The binder, a nanobody, covers a surface of a thioesterase domain-containing protein made up of a helix, neighbouring strands and several loops. The patch mixes small and aliphatic side chains with polar and charged ones.

Target sequence: MKKDALAGHLGIKLLEVKSGYAKATVKITKQLLNGAGVTHGGTIFSLADVVLAAASNSHGPLALALDVNIHFLKTTKEGAILTATATEDNLTRKTGLYRMEVKDDRDTLIAIAEGLVYRMDN

Starting nanobody: EVQLVESGGGLVQAGGSLRLSCAASGFTVSDYYMGWYRQAPGKQRVVVASITGPGMIDYPDSVKGRFTISRDNAKNTVYLQMNSLKPEDTAVYYCAKVEFEGMGANYHWGQGTQVTVSS

Structure prediction before any mutation:
């Protein structure tokens, strides 16, 4: 049941959700690497995406991602523990803007992302 | 099949207490983000308590200190203890299982239970 979603298959654990904020973590297994043997960019993006979804949906109204940009800043390898946070930079009735940071277990910045979401009426 | 059944609502005088229950089936409550939401007439549905799978709890300022979310994993049930109730707490209260994904969130809602706080 919980393995039906991509986040569940990747082993992403949602640690915290509060108003406009979320934190999640994933341990990098061999299945999460790219062909060069480092963490797949899709794994990093999926982690950032989970915290974007949780933070933007933390207020009640359904929020859907319109645009997400990501910058991959440092490679990681099997065994790394990655943590992403999402923080809310701006919120209006119809839009939300979020900054996501992905860091490794040494607190090194691995990626930065920005997400714009559309907020729907309930 | 995922099902959520809320109970425990009713009419209560201001200052009183109620305990809501959300009996879940088709999934394990401790595997998911679970939330209590409320909707007053003409208003948006808003979160009033949440608990993550690992057990991190959060409340908005409007109910912090008055409401307590908890769960009993053996009964697969989530609770909302509501104390010091005010007329502005009057609403339909919903329990939800929530999965956050890149296209937004998947909500599984219960039927809701009415809470009415008389002055």

All structures and effects on binding described here come from computation, and none has been measured. Residues are numbered sequentially along each chain, not by an antibody scheme. Each step edits the working design, meaning the best nanobody so far, and is compared with it.

## Step 1: Gly53 to Glu, Met56 to Ser

Both edits fall in CDR2, and the old contacts are unknown because the starting nanobody cannot be placed reliably on the target. The pair is predicted to be beneficial and gives the new working design. A defined pose emerges, in which Ser56 rests against target Glu16 while Glu53 has no consistent partner. These contacts do not reveal which edit is responsible.

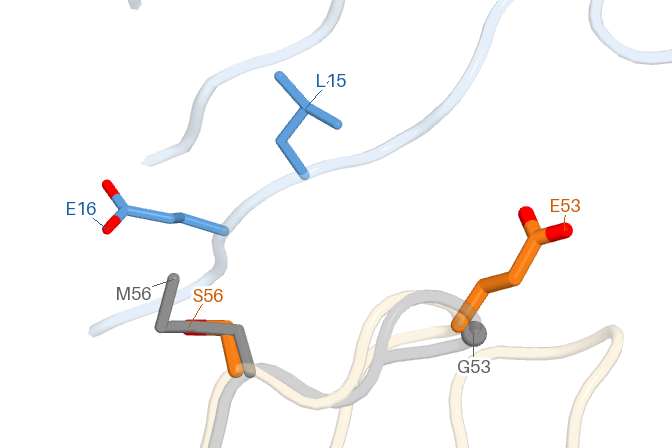
Met56 to Ser and Gly53 to Glu near target Leu15 and Glu16, with old side chains gray, new ones orange and target residues blue. Dashes in these pictures mark polar contacts in a single prediction; some don't hold up in repeat predictions, and the text doesn't count them.

## Step 2: Asp58 to Ser, Phe100 to Asp

Asp58 in CDR2 lies against target Lys18 and hydrogen-bonds to the backbone of target Ser19. Phe100 in CDR3 sits on target Leu14, Ala53, Ala54 and Asn57. Replacing both is predicted to be strongly deleterious, and the variant is dropped. It has no dependable pose. A carboxylate probably suits the largely nonpolar site of Phe100 poorly, although losing Asp58 may also contribute.

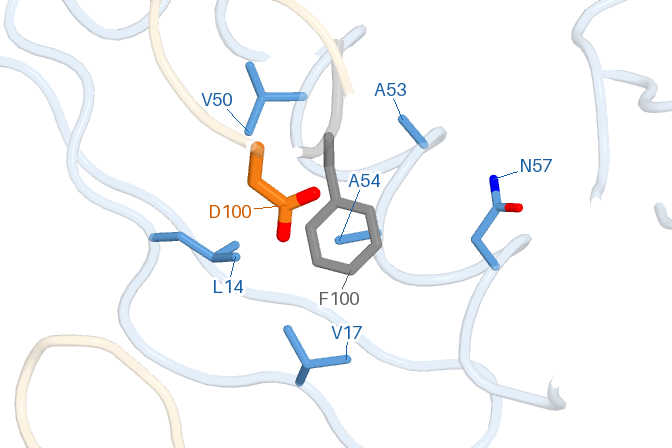
Phe100 to Asp, overlaid on the earlier design's pose, with target Leu14, Ala53, Ala54 and Asn57.

## Step 3: Phe100 to Tyr, His108 to Leu

The ring on target Leu14 and the helix gains a hydroxyl, and His108, a CDR3 residue without a regular target partner, becomes aliphatic. The predicted effect is strongly deleterious. The nanobody can no longer be placed with confidence, perhaps because the hydroxyl is hard to accommodate, but the two edits cannot be separated.

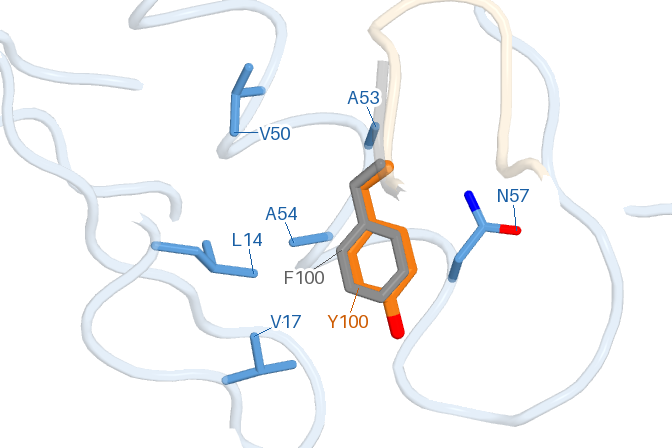
Phe100 to Tyr among target Leu14, Val17, Val50, Ala53, Ala54 and Asn57.

## Step 4: Phe100 to Tyr, Asn106 to Tyr

The same ring edit is paired with a change at Asn106 in CDR3, which makes no lasting target contact. This combination is also predicted to be strongly deleterious, and its pose is uncertain. Suspicion falls on Tyr100 as the shared edit, though neither step tests it alone.

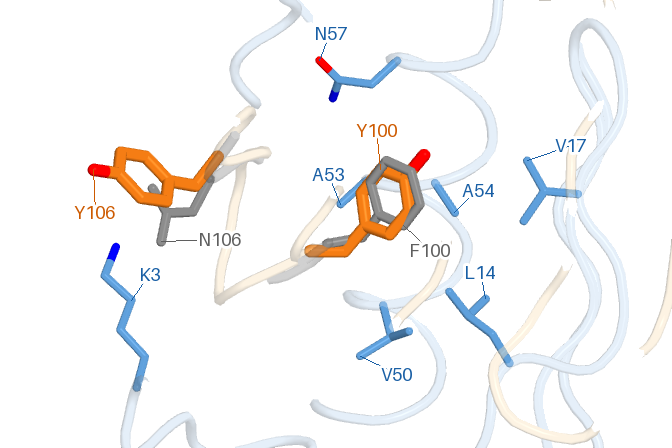
Phe100 to Tyr and Asn106 to Tyr with target Lys3, Leu14, Ala53 and Asn57.

## Step 5: Tyr33 to Ala, His108 to Asn

Tyr33 in CDR1 leans on target Val17, whereas His108 has no steady partner. Together the edits are predicted to be strongly deleterious, so the working design remains that of step 1. No reliable pose is found. Removing an aromatic ring from a nonpolar contact is the more direct explanation, but a role for His108 is not excluded.

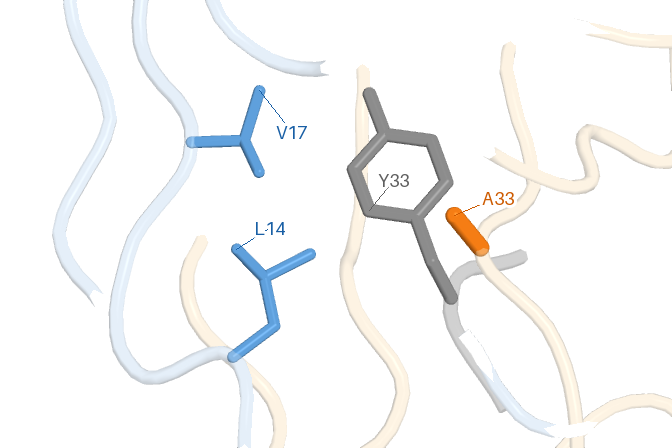
Tyr33 to Ala beside target Leu14 and Val17.

## Step 6: Pro54 to Thr

Pro54 in CDR2 touches Leu15 on a target strand. Threonine here is predicted to be beneficial and is carried forward. Thr54 hydrogen-bonds to the backbone of target Leu14, as binder Thr52 and Glu53 now do, and Thr52 shifts its packing from target Val17 to Leu14. Binder Ser56 loses its packing against target Glu16, and binder Asp58 its bond to target Ser19. Unlike proline, threonine can donate hydrogen bonds and leaves the backbone flexible, which plausibly lets the loop settle along the strand.

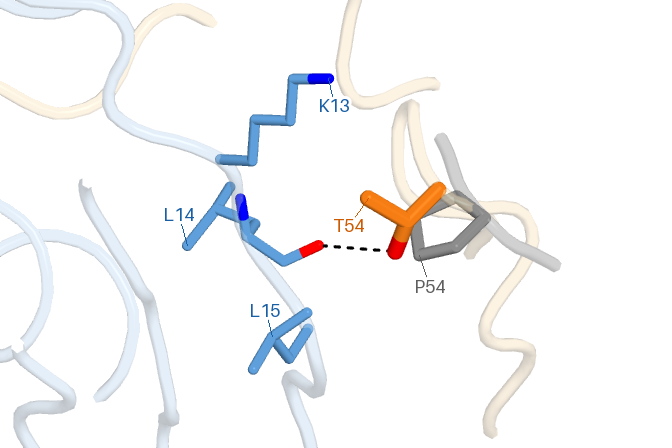
Pro54 to Thr next to target Lys13, Leu14 and Leu15.

## Step 7: Tyr33 to Trp

Tyr33, now in contact with both target Leu14 and Val17, receives a larger ring system. The edit is predicted to be strongly deleterious and is discarded. With no trustworthy pose the cause is uncertain, but the indole may be too bulky for the space that tyrosine fills.

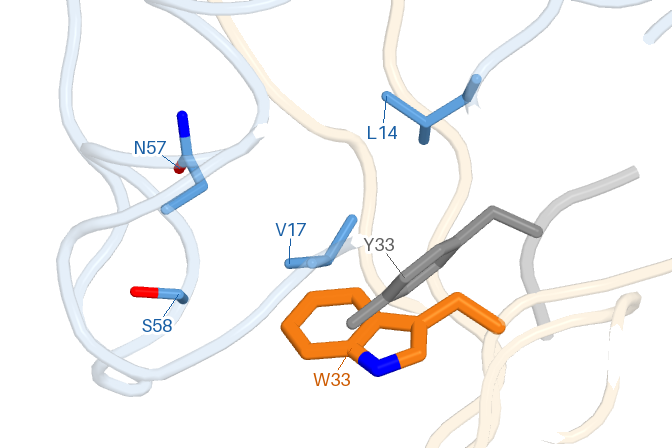
Tyr33 to Trp with target Leu14, Val17, Asn57 and Ser58.

## Step 8: Phe100 to Val

A small branched side chain replaces the ring that spans target Leu14, Ala53, Ala54 and Asn57. By itself this is predicted to be strongly deleterious, leaving the pose undefined. Nonpolar character alone seems insufficient, since valine probably cannot reach across the site.

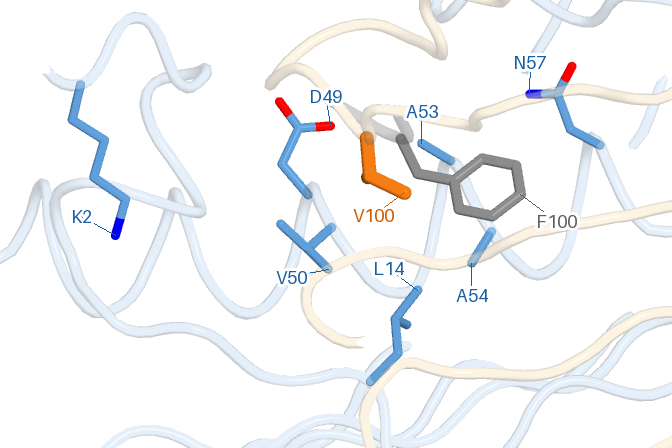
Phe100 to Val facing target Leu14, Val50, Ala53, Ala54 and Asn57.

## Step 9: Thr52 to Val, Glu101 to Gly

Thr52 in CDR2 touches target Leu14 and bonds to its backbone, while Glu101 in CDR3 lies against target Ala5. The predicted effect is beneficial, and both edits enter the working design. Val52 gives up the hydrogen bond but nestles against target Leu14, Glu16 and Val17. Gly101 only grazes target Asp49 and Ala53, and binder Ser56 loses a bond to the backbone of target Leu15. The gain could reflect broader packing on the strand, removal of a negative charge near target Asp4 and Asp49, or both.

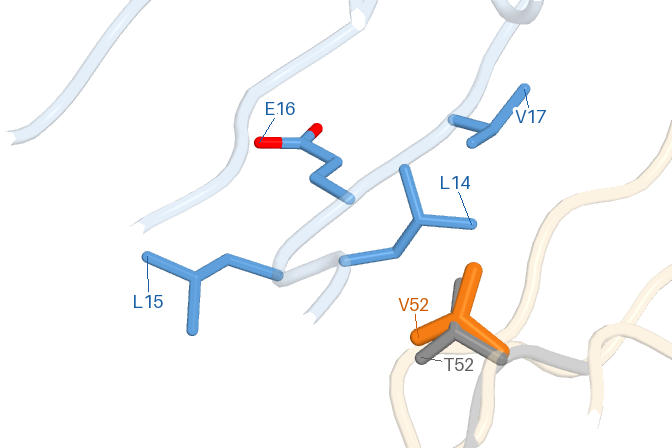
Thr52 to Val against target Leu14, Leu15, Glu16 and Val17.

## Step 10: Gly101 to Asn

Gly101, in marginal contact with target Asp49 and Ala53, acquires an amide side chain. This is predicted to be deleterious, so glycine stays. Asn101 merely brushes target Asp4, Asp49 and Ala53, although binder Ser56 regains its bond to target Leu15. The loop may need glycine's compactness or backbone freedom.

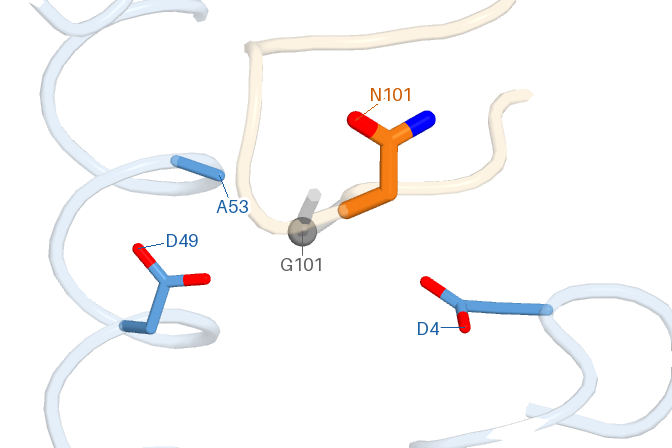
Gly101 to Asn near target Asp4, Asp49 and Ala53.

## Step 11: Met103 to Ser, Ala105 to Gly

In CDR3, Met103 touches target Ala65 and pairs with it backbone to backbone, and Ala105 rests on target Asn57. Shortening both is predicted to be neutral, and the edits are not adopted. Ser103 keeps both interactions with Ala65 and adds a bond from its backbone to target Asp49, while Gly105 loses contact. Position 103 appears to act mainly through its main chain, though a gain and a loss could be cancelling.

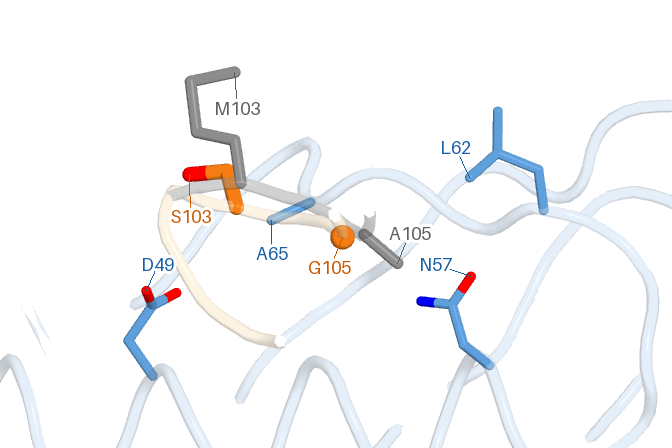
Met103 to Ser and Ala105 to Gly with target Asp49, Asn57, Leu62 and Ala65.

## Step 12: Asp58 to Glu, Phe100 to Tyr

Asp58, against target Lys18, grows by one carbon, and Phe100, on target Leu14 and the helix, gains a hydroxyl. The result is predicted to be strongly deleterious. Tyr100 touches the same residues as phenylalanine did. Glu58 keeps the lysine contact but brings its charge close to target Glu16, and framework Arg45 loses its backbone bond to target Asn122. Repulsion may contribute, yet every variant with Tyr100 fares badly, which suggests a cost for burying the hydroxyl.

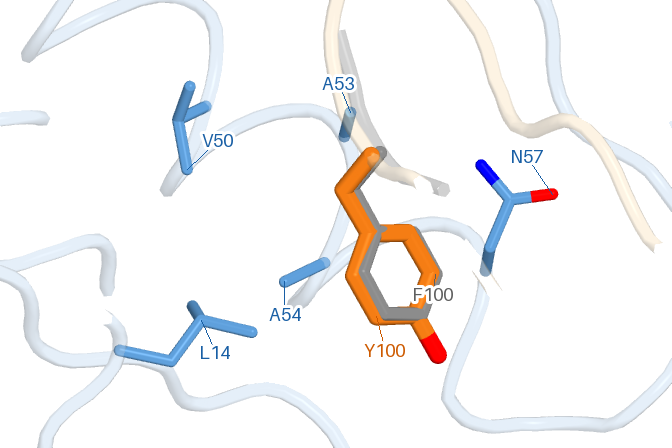
Phe100 to Tyr with target Leu14, Val50, Ala53, Ala54 and Asn57.

## Step 13: Asp31 to Leu

Asp31 in CDR1 skims target Met1 and Lys2. Leucine is predicted to be neutral here and is not retained. It finds no stable partner, as might be expected of a peripheral position.

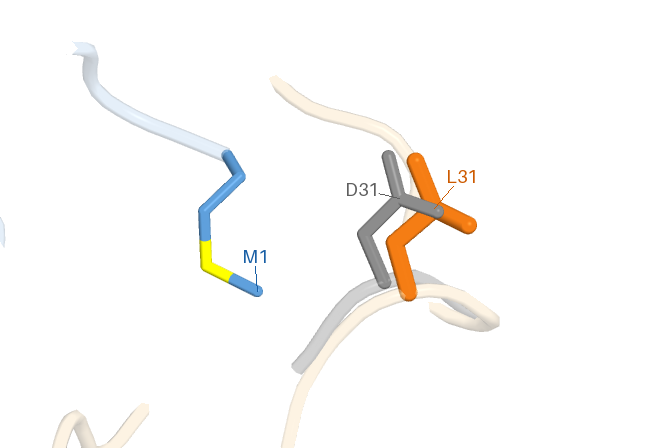
Asp31 to Leu near target Met1.

## Step 14: Phe100 to Leu, Gly101 to Ser

These adjacent CDR3 edits replace the ring on target Leu14, Ala53, Ala54 and Asn57 and the glycine that grazes target Asp49 and Ala53. They are predicted to be strongly deleterious. Leu100 keeps the nonpolar partners but no longer reaches Asn57, and Ser101 adds no new contact. Incomplete filling of the site would agree with step 8, while step 10 suggests that losing glycine also costs something.

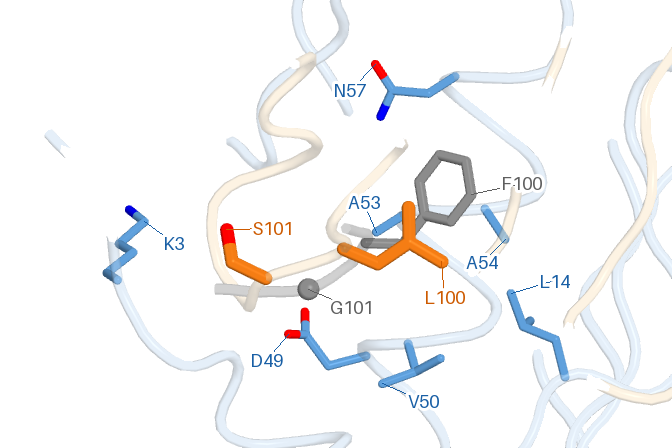
Phe100 to Leu and Gly101 to Ser with target Leu14, Asp49, Ala53, Ala54 and Asn57.

## Step 15: Ser56 to Leu, Glu99 to Asp

Ser56 in CDR2 lightly touches target Leu15 and Glu16, and Glu99 in CDR3 sits near the like charge of target Asp4. The pair is predicted to be deleterious and is set aside. Leu56 makes fuller contact with both strand residues, Asp99 meets target Lys3, and the backbone of binder Gly102 bonds to target Asp4. These apparent gains do not explain the outcome.

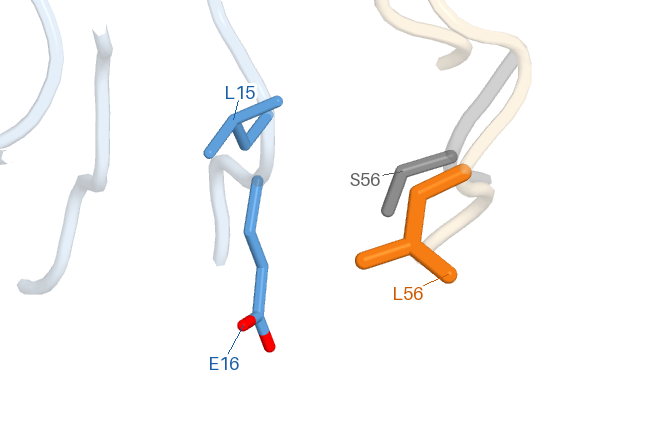
Ser56 to Leu beside target Leu15 and Glu16.

## Step 16: Phe100 to Trp

The ring bridging target Leu14 and the helix is enlarged, with no accompanying edit. Tryptophan is predicted to be strongly deleterious. It touches the same target residues, so the contacts alone give no reason. The site may be too closely fitted to a phenyl ring to take an indole comfortably.

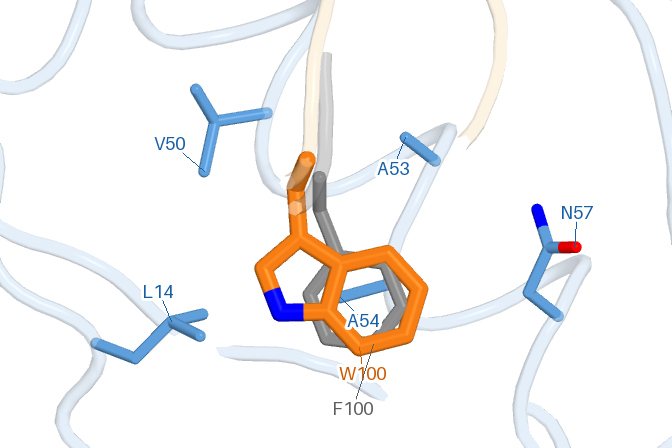
Phe100 to Trp among target Leu14, Val50, Ala53, Ala54 and Asn57.

## Step 17: Tyr33 to Asp, Tyr107 to His

Tyr33 covers target Leu14 and Val17, while Tyr107 in CDR3 hydrogen-bonds to target Asn57 and lies against target Leu62. Exchanging both is predicted to be strongly deleterious. Asp33 scarcely reaches Leu14, His107 only brushes Asn57, and binder Glu53 loses its hold on target Leu14. New contacts from binder Glu99 and Gly102 to target Lys3 and Asp4, respectively, apparently cannot compensate. Loss of either tyrosine could be responsible.

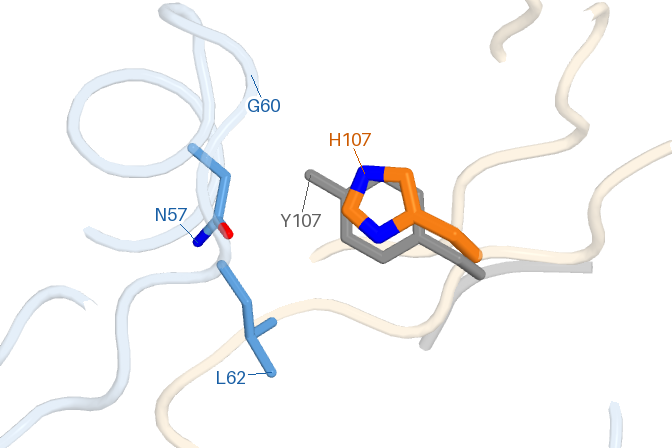
Tyr107 to His with target Asn57, Gly60 and Leu62.

## Step 18: Asp58 to Gly, Tyr107 to Leu

Asp58 loses the side chain that meets target Lys18, and Tyr107, the partner of target Asn57 and Leu62, becomes aliphatic. A strongly deleterious effect is predicted, and the working design is unchanged. Gly58 makes only glancing contact with target Val17, as does Leu107 with target Leu62. The missing ring and hydrogen bond at position 107 are a likely cause, but the share of Asp58 is unresolved.

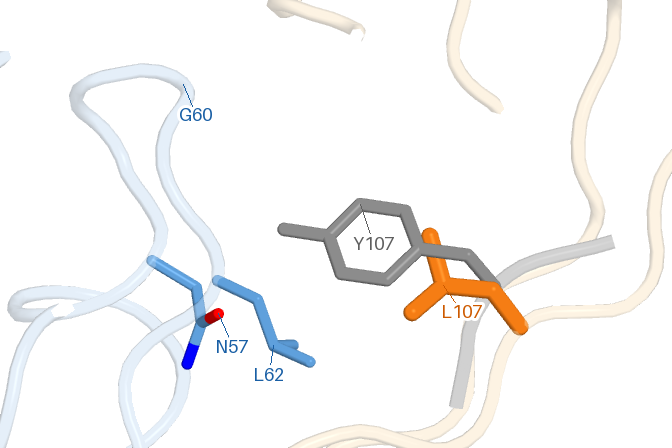
Tyr107 to Leu with target Asn57, Gly60 and Leu62.

## What the target wants from a binder

The best design overall is that of step 9, which carries Thr52 to Val, Gly53 to Glu, Pro54 to Thr, Met56 to Ser and Glu101 to Gly. It is predicted to be far better than the start, and its modelled interface is confident.

Final nanobody: EVQLVESGGGLVQAGGSLRLSCAASGFTVSDYYMGWYRQAPGKQRVVVASIVETGSIDYPDSVKGRFTISRDNAKNTVYLQMNSLKPEDTAVYYCAKVEFGGMGANYHWGQGTQVTVSS

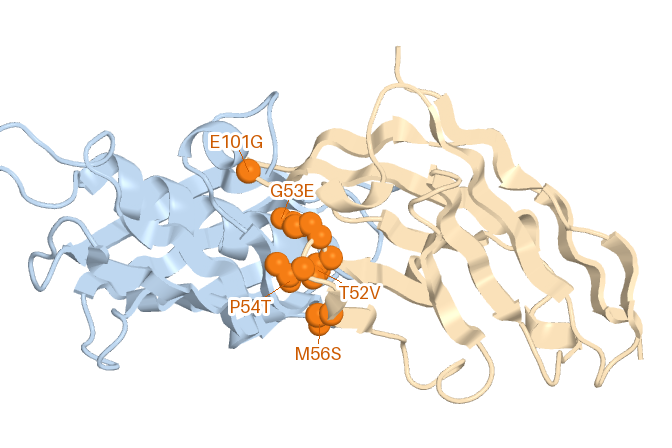
The whole final complex, with the target pale blue, the binder pale orange and side chains that differ from the start as orange spheres.

The predictions most clearly favor phenylalanine at binder position 100, seated on target Leu14, Ala53, Ala54 and Asn57. Valine and tryptophan are each strongly disfavored alone, as are all the paired variants with leucine, tyrosine or aspartate. Tyrosine is favored at position 33, over target Leu14 and Val17, and probably at 107, beside target Asn57 and Leu62. The case for Tyr107, like that for binder Asp58 against target Lys18, rests on paired edits only.

Along the target strand, the favored CDR2 combines a compact nonpolar Val52 with Glu53 and Thr54, which hydrogen-bond to the backbone of target Leu14. In CDR3, glycine is preferred at 101, and the backbones of Gly102 and Met103 bond to target Asp49 and Ala65, respectively. Positions 31, 103 and 105 tolerate the edits tried, while the contacts of framework Gln44 and Arg45 with target Asn122 are not probed by any edit there.

The predictions argue against resizing the aromatic residues or replacing them with charged ones, against proline at 54 and against a side chain at 101. They also show that added contacts at the edge of the interface need not improve a design.